# Antibody substitutions against a CHC2 zinc finger protein

The target is a CHC2 zinc finger domain-containing protein from Pelagicoccus sp. SDUM812002, possibly just one domain of it. The site spans helices, strands and loops, mixing charged and hydrophobic side chains. All structures and outcomes here are computed, and none has been measured.

Target sequence: MGKYVNKDSVLRIKKAVEICDHIQSQFPLRRDGELLRGCSPFCGDPRNQCLAVDRTKQRFRCERTGIAGDVIEFEMRSNGIEFVEAVEMLALEYDVYIEYGRTRGFENRRRLNRQ

Starting antibody Fv: VH: QVQLQQSGAELVKPGASVKLSCKASGYNFDYDIIYWVKQRPGQGLEWIGEIFTFDDDTNFNEKFKSKATLTVDKSSSTAYMQLSSLTSEDSAVYYCTRDGILNYWGQGTLVTVSA VL: DIQMTQSPASLSVSVGETVTITCRASENINGALAWYQQKQGKSPQLLVYAASELADGVPSRFSGSGSGTQYSLKINSLQSEDFGSYYCQHTYSGRYTFGGGTKLEIK

This is the structural model for those sequences.
Amino acid sequence: MGKYVNKDSVLRIKKAVEICDHIQSQFPLRRDGELLRGCSPFCGDPRNQCLAVDRTKQRFRCERTGIAGDVIEFEMRSNGIEFVEAVEMLALEYDVYIEYGRTRGFENRRRLNRQ
Amino acid sequence: QVQLQQSGAELVKPGASVKLSCKASGYNFDYDIIYWVKQRPGQGLEWIGEIFTFDDDTNFNEKFKSKATLTVDKSSSTAYMQLSSLTSEDSAVYYCTRDGILNYWGQGTLVTVSA
Amino acid sequence: DIQMTQSPASLSVSVGETVTITCRASENINGALAWYQQKQGKSPQLLVYAASELADGVPSRFSGSGSGTQYSLKINSLQSEDFGSYYCQHTYSGRYTFGGGTKLEIK
């Protein structure tokens, strides 16, 4: 298990995972205009509707805590895990190929100039 | 340890522009949200806007949308804010801060606009 | 935009007293409220988030409360290091508005 996931792998994750569908698979969300809303896993009152998810921007925000980001940040914060582990969990769930270390995968693509 | 180191004080003339920097260290800057806050002397705090360092997505307080431009340079782990068409109303301390439950603030940059 | 009205604007108190600072939102912000402390010449520091949750390292003499449009920060048994300025901030709807601040001074 590597300590660093290259940028192309992160971009593949973000392209493969639609944030609204991903979060909705775990937490009830309801359409509210351009946003989806639900109970935030980040604040202490599960009855509130302070989680907002923006399908166009592919971002979420917990309006009570200010915790915000994309789907990877959501996994980090909701599961209490670091960036690499969140990427690995999403890669497994969505069957996405990831590469560790910046040098070998990234440099090969640059030398080939076809990726 | 997480640090946000801001550029030094600026003395500028009305009508000019200034570019302030916020250098991050001690965490993964490539995947973060950097916020900018204004504080006029002896006055309260105003939120200016935010930038997601991964994809440069921004969100602004409408009051500052035509005044401030936010950018990042991931290779130097530095966020920038450019203020344009400076007036005496822009004389303030400007802070960068990062998102989350935990609060990390830069030390502030004093901008003085003087004829 | 949601306006935040913070009161009082200033307060002169002695060490050991209990202080309450209030913040009113122009609309329901559903507990999306934070409190910050700023000592003179320093950056703001987070005290409370989500209306009532203490940030790490904040002494238990601080407490936040409120819902809807009305919120309070309480400081029990004031200490000498507690003097400075206090700001509320809402984070509702992806926007951030600070209250006007409360300056807490030694009597």

Numbering is sequential along each chain. Each mutant is built from, and compared with, the best design so far.

## 1. Light-chain S93G

Q: Ser93 in CDR-L3 only grazes target Glu63. What does removing its side chain do?

A: Predicted binding is about the same. Glycine grazes Glu63 too, suggesting the hydroxyl contributes little. Serine stays.

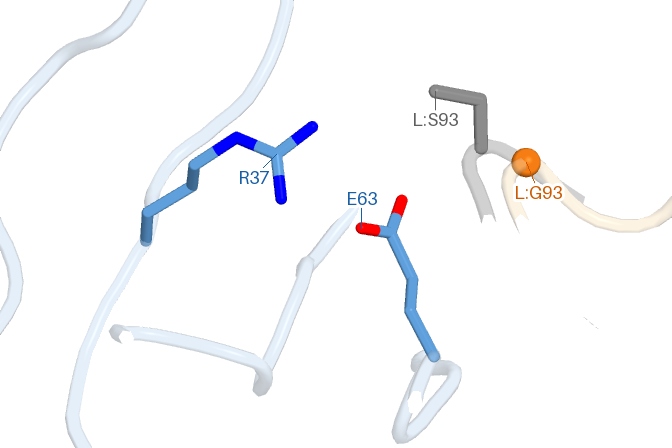
Light-chain S93G near target Arg37 and Glu63, with the old side chain gray, the new orange and target residues blue. Only one of the repeated predictions is pictured each time, with dashes for its possible hydrogen bonds; the description keeps to bonds found in a majority of the models.

## 2. Heavy-chain D57N

Q: Asp57 in CDR-H2 forms a salt bridge with target Arg59. How does a neutral amide compare?

A: Predicted binding hardly changes. Asparagine makes no lasting contact, so the bridge seems dispensable, perhaps because heavy-chain Glu50 also pairs with Arg59 in the starting design. Aspartate stays.

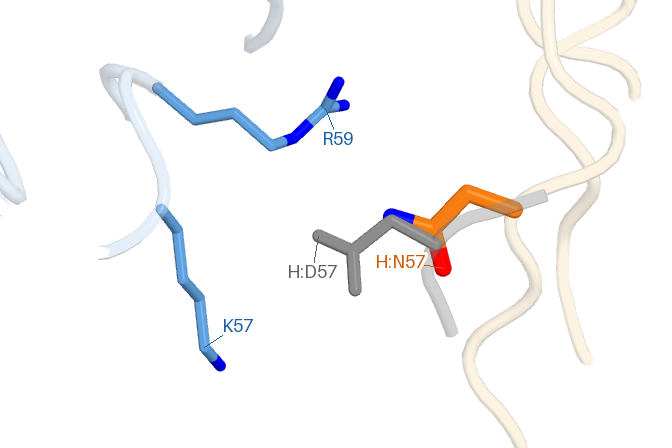
Heavy-chain D57N with target Lys57 and Arg59.

## 3. Heavy-chain G100E

Q: Gly100 in CDR-H3 lightly brushes target Thr65, Ile67 and Arg77. What happens with glutamate?

A: The mutant is predicted to bind worse and is dropped. Its placement is uncertain, so no new contacts can be trusted. Despite the nearby arginine, there may be too little room for an acidic side chain.

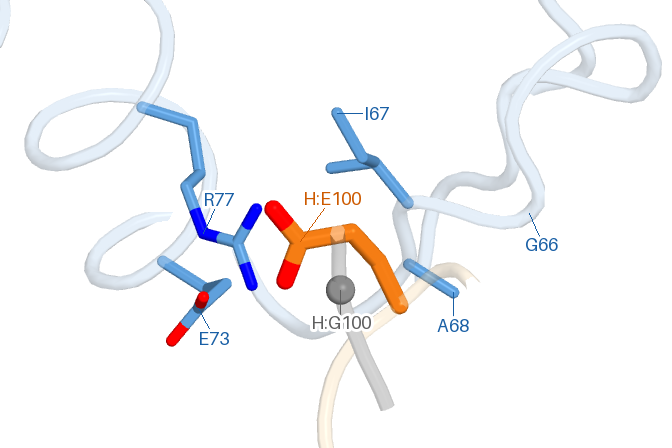
Heavy-chain G100E, overlaid on the earlier pose, with target Ile67, Glu73 and Arg77.

## 4. Heavy-chain F54W / light-chain Y49S

Q: Phe54 in CDR-H2 rests against target Lys7, Val10, Leu11 and Lys14, and framework Tyr49 against target Thr65. What follows from enlarging one and shrinking the other?

A: Predicted binding is weaker, and neither is kept. No reliable pose emerges. Tryptophan may fit the helix poorly, or serine may leave Thr65 uncovered.

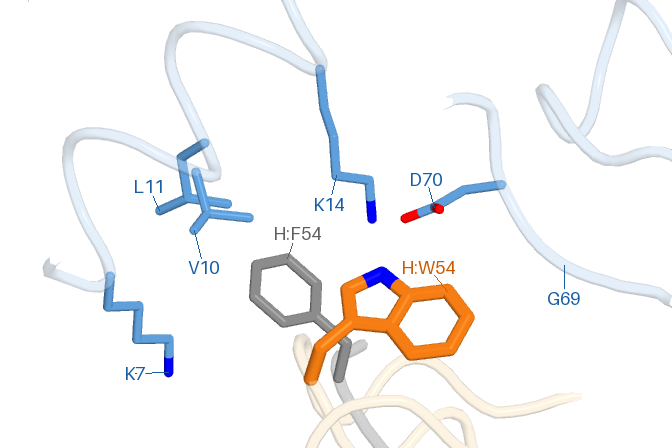
Heavy-chain F54W with target Lys7, Val10, Leu11 and Lys14.

## 5. Light-chain T91D

Q: Thr91 in CDR-L3 hydrogen-bonds to the backbone of target Glu63 and lies against target Gly66. How does aspartate fare?

A: It is predicted to weaken binding greatly and is discarded. The pose is unresolved, but aspartate lacks threonine's hydrogen-bond donor and brings negative charge near Glu63, both plausible costs.

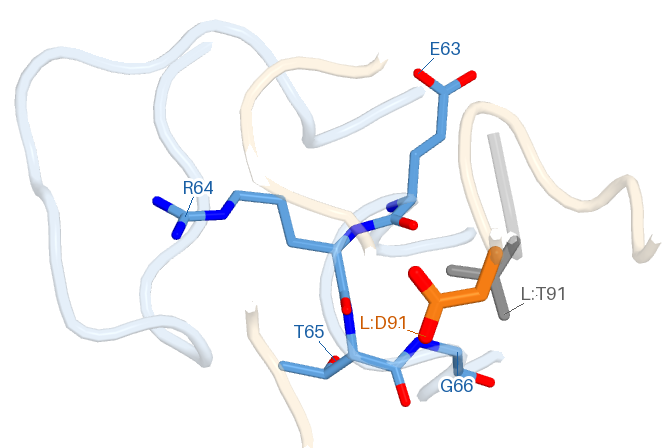
Light-chain T91D, overlaid on the earlier pose, with target Glu63 through Gly66.

## 6. Heavy-chain F54L/D55G

Q: Phe54 covers the target helix around Val10, while neighboring Asp55 forms a salt bridge with target Lys14. What do leucine and glycine do?

A: The mutant is predicted to bind far worse and is set aside. It has no dependable pose. Losing the ring, losing the charge or loosening the loop could each contribute.

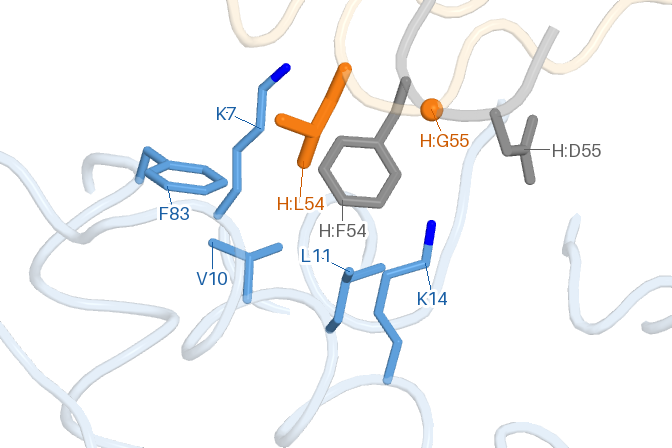
Heavy-chain F54L/D55G with target Val10, Leu11 and Lys14.

## 7. Heavy-chain F54V / light-chain A32P

Q: Phe54 lies on that same helix, and Ala32 in CDR-L1 touches target Arg64. How do valine and proline compare?

A: Predicted binding is much weaker, so both originals stay. The docking is uncertain. Valine may cover too little surface, or proline may distort CDR-L1. Every Phe54 substitution has a partner, so its own effect remains unknown.

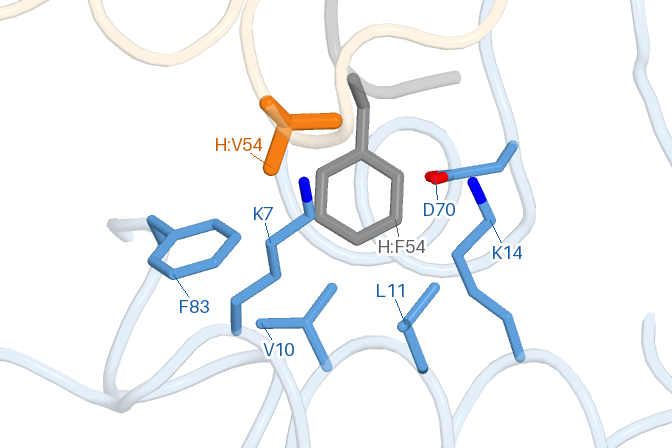
Heavy-chain F54V with target Val10, Leu11 and Lys14.

## 8. Heavy-chain F52G/G100D

Q: Phe52 in CDR-H2 leans on target Asp70, and Gly100 skims target Thr65, Ile67 and Arg77. What results from these two substitutions?

A: The pair is predicted to weaken binding sharply and is dropped. No trustworthy pose is found. An acid at position 100 is already suspect from G100E, and removing the ring may add a gap.

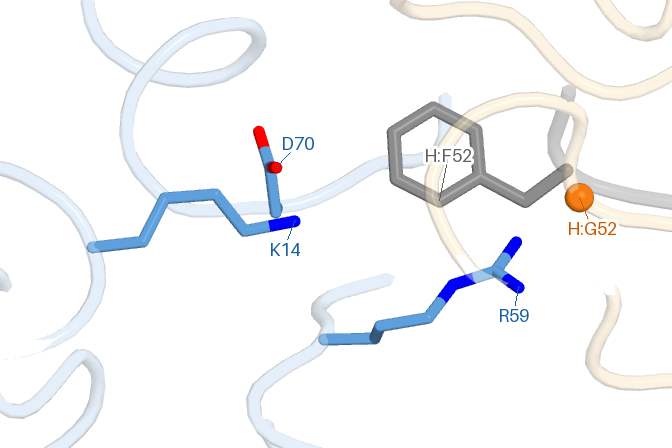
Heavy-chain F52G, overlaid on the earlier pose, with target Lys14, Arg59 and Asp70.

## 9. Light-chain G31W/L33E

Q: Gly31 and Leu33 in CDR-L1 make only glancing contact with target Arg64. What do tryptophan and glutamate bring?

A: The mutant is predicted to bind much worse and is discarded. Its orientation is unclear. Tryptophan may crowd the loop, while position 33 usually points into the antibody core, where charge is costly.

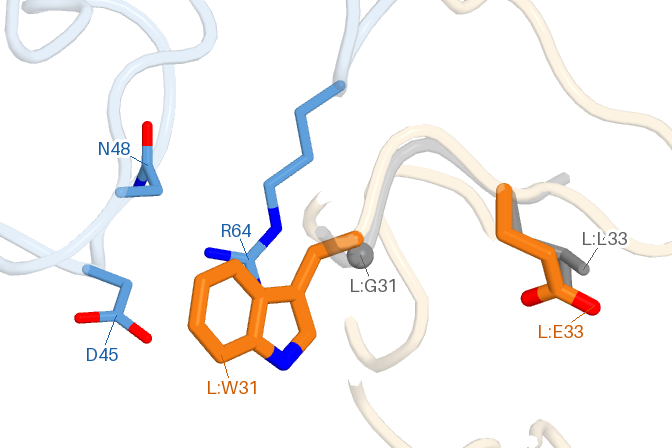
Light-chain G31W/L33E with target Asp45, Asn48 and Arg64.

## 10. Heavy-chain Y31R

Q: Tyr31 in CDR-H1 hydrogen-bonds to target Asp70 and nestles against it and target Ile72, Glu73 and Phe83. What does arginine do?

A: Predicted binding is far stronger, making this the best design so far. Arg31 forms salt bridges with Asp70 and Glu73 while still touching Phe83. Matching positive charge to this acidic pair probably drives the gain.

The pose also shifts. Heavy-chain Phe52 leaves target Asp70, Phe54 leaves target Leu11, and heavy-chain Lys74 is no longer near the like charge of target Lys7.

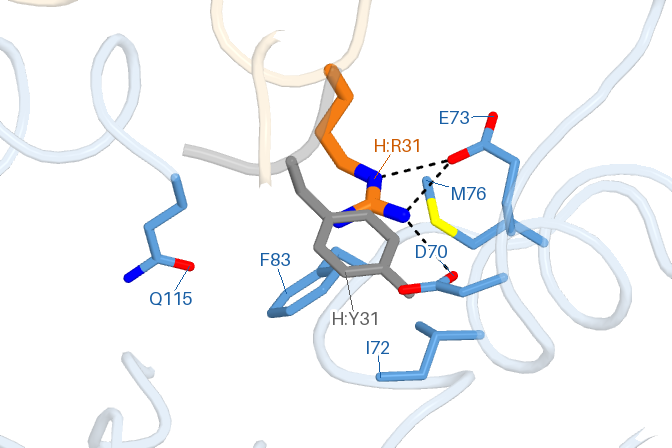
Heavy-chain Y31R with target Asp70, Ile72, Glu73 and Phe83.

## 11. Heavy-chain I101Y

Q: Ile101 in CDR-H3 sits against target Thr65. How does tyrosine fare?

A: It is predicted to weaken binding, so isoleucine stays. Tyr101 hydrogen-bonds to the backbone of target Glu63 and Arg64 and touches Arg64, Thr65 and Gly66. These added contacts do not explain the loss.

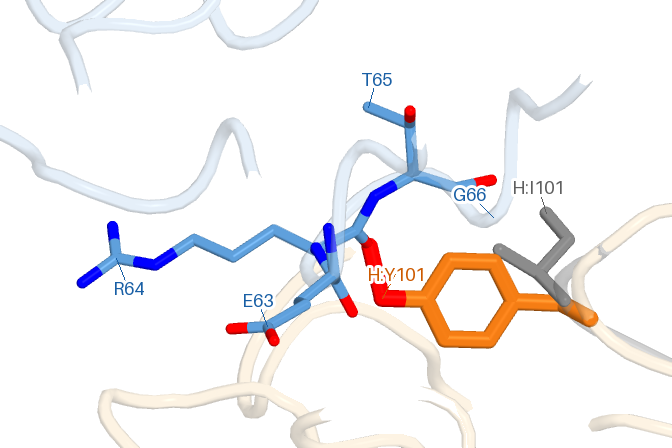
Heavy-chain I101Y with target Glu63 through Gly66.

## 12. Heavy-chain D30N

Q: Asp30 in CDR-H1 has no persistent target contact. What does neutralizing it do?

A: Predicted binding is essentially unchanged. Asparagine finds no steady partner either, so this charge seems unimportant. Aspartate stays.

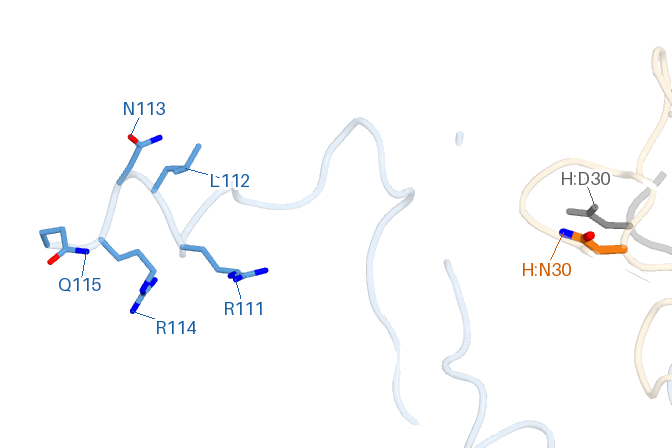
Heavy-chain D30N with target Arg111 through Gln115.

## 13. Light-chain Y92F/G94L

Q: In CDR-L3, Tyr92 rests on target Glu63, and Gly94 grazes target Arg61 and Glu63. How do more hydrophobic residues compare?

A: The mutant is predicted to bind about as well and is not adopted. Phe92 contacts target Arg37 and Glu63, Leu94 meets Arg61, and heavy-chain Tyr35 gains a hydrogen bond to Arg61. Extra packing on these charged residues apparently earns little.

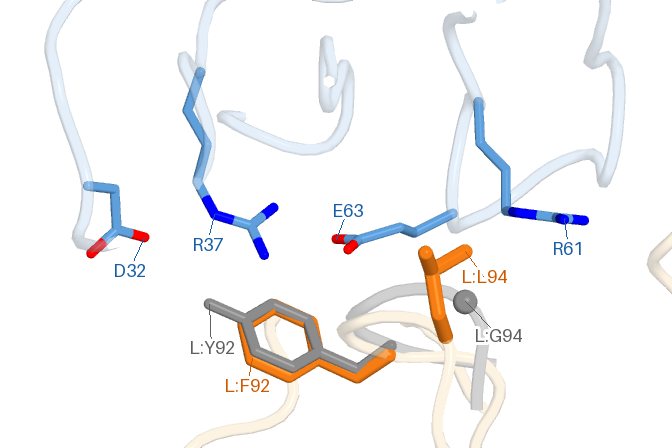
Light-chain Y92F/G94L with target Arg37, Arg61 and Glu63.

## 14. Heavy-chain I101F / light-chain G31A

Q: Ile101 contacts target Thr65, and Gly31 brushes target Arg64. What does enlarging both do?

A: Predicted binding stays level, and neither is kept. Phe101 retains Thr65, Ala31 touches Arg64, and light-chain Asn30 gains a hydrogen bond to Arg64. A ring seems tolerable at 101, which hints that burying the hydroxyl is tyrosine's problem, although G31A clouds the comparison.

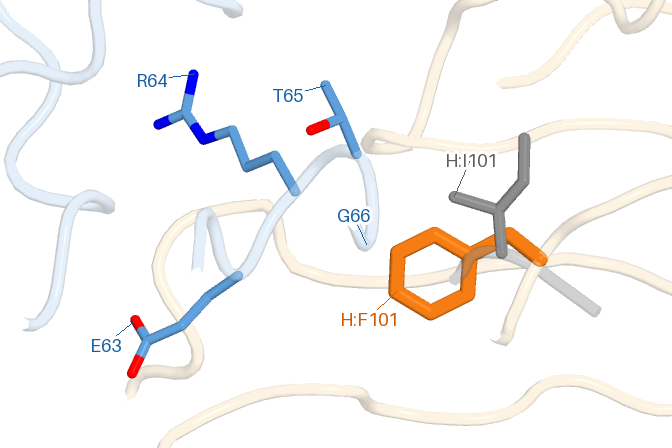
Heavy-chain I101F with target Glu63 through Gly66.

## 15. Heavy-chain F52W / light-chain Y92F

Q: Phe52 now lies against target Arg59 and Ala68, and Tyr92 against target Glu63. What does changing both rings do?

A: Predicted binding is similar, so the originals stay. Trp52 additionally reaches target Gly69, Phe92 adds target Arg37, and heavy-chain Tyr35 hydrogen-bonds to target Arg61. Heavy-chain Ile33 loses Ala68, however, so gains and losses may cancel.

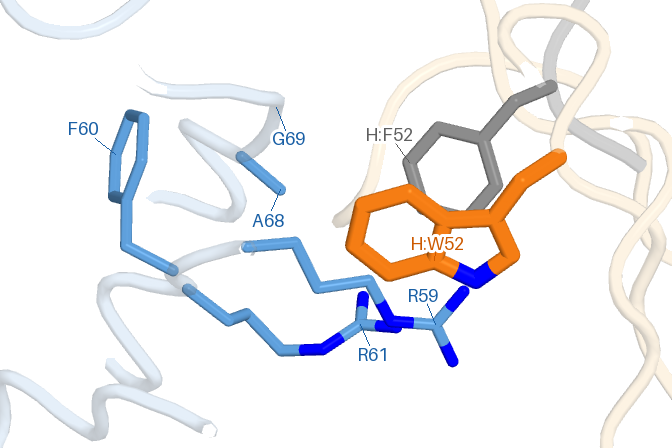
Heavy-chain F52W with target Arg59, Ala68 and Gly69.

## 16. Light-chain Y96N

Q: Tyr96 in CDR-L3 hydrogen-bonds to target Arg61. How does a shorter polar residue fare?

A: The mutant is predicted to bind far worse and is dropped. Asparagine holds no stable contact, probably because it cannot reach. Heavy-chain Asp99 gains a salt bridge with Arg61, evidently too little to compensate, and heavy-chain Ile101 loses target Thr65.

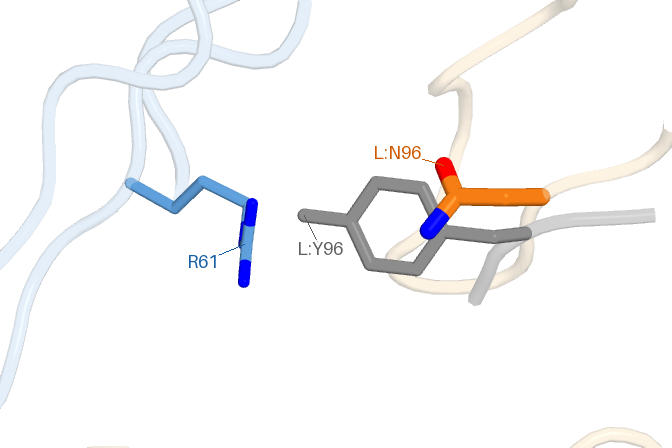
Light-chain Y96N with target Arg61.

## 17. Heavy-chain I33Y/F52Y

Q: Ile33 in CDR-H1 touches target Ala68, while Phe52 touches Ala68 and target Arg59. What do two tyrosines do?

A: The pair is predicted to strengthen binding and is carried forward. Tyr33 hydrogen-bonds to Arg59 and lies against it and Ala68, while Tyr52 rests on Arg59. The pose shifts, and heavy-chain Phe54 regains target Leu11. Surrounding the arginine with polar rings plausibly helps, but neither substitution can be credited alone.

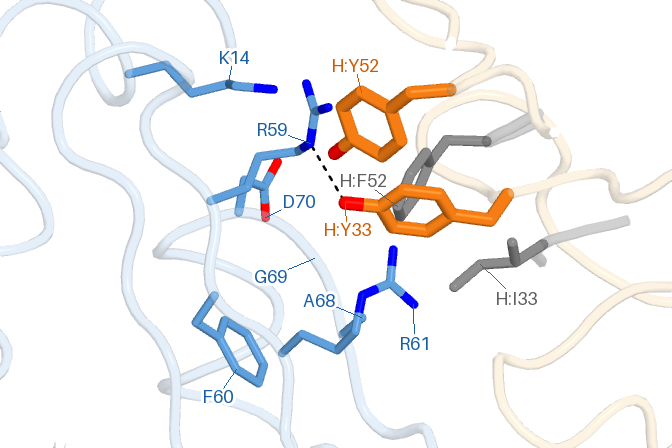
Heavy-chain I33Y/F52Y with target Arg59 and Ala68.

## The resulting design

The best design overall carries heavy-chain Y31R/I33Y/F52Y. It is predicted to bind far better than the start, with a confidently modelled interface.

Final sequence: VH: QVQLQQSGAELVKPGASVKLSCKASGYNFDRDYIYWVKQRPGQGLEWIGEIYTFDDDTNFNEKFKSKATLTVDKSSSTAYMQLSSLTSEDSAVYYCTRDGILNYWGQGTLVTVSA VL: DIQMTQSPASLSVSVGETVTITCRASENINGALAWYQQKQGKSPQLLVYAASELADGVPSRFSGSGSGTQYSLKINSLQSEDFGSYYCQHTYSGRYTFGGGTKLEIK

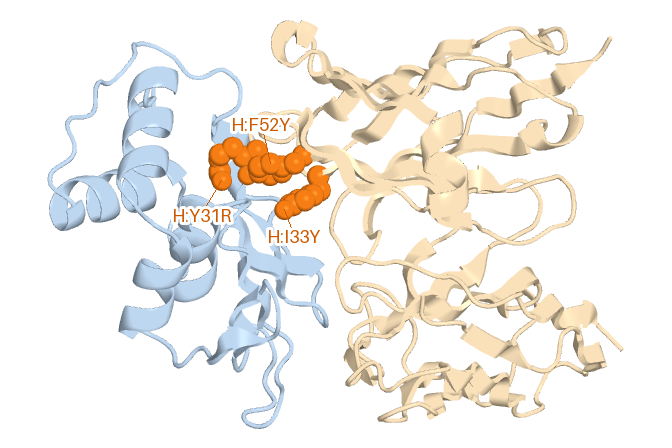
The final complex, with target pale blue, binder pale orange and side chains that differ from the start as orange spheres.

## What this target wants

The predictions favor a long, positive side chain at heavy-chain 31, pairing with target Asp70 and Glu73 beside Phe83. Around target Arg59, they favor tyrosines at heavy-chain 33 and 52 together, with heavy-chain Asp55 and Asp57 supplying salt bridges in the final model.

Target Arg61 appears to need a far-reaching polar partner at light-chain 96, and also engages heavy-chain Tyr35 and Glu50. The target loop from Glu63 to Gly66 suits a small hydrogen-bond donor at light-chain 91 and a nonpolar residue at heavy-chain 101. Heavy-chain Phe54 covers target Val10, Leu11 and Lys14 and seems worth keeping, though it is never changed alone.

The predictions argue against acids at heavy-chain 100 and light-chain 91, tyrosine at heavy-chain 101, asparagine at light-chain 96, and combining bulk at light-chain 31 with charge at 33. Additional contacts alone do not reliably strengthen predicted binding.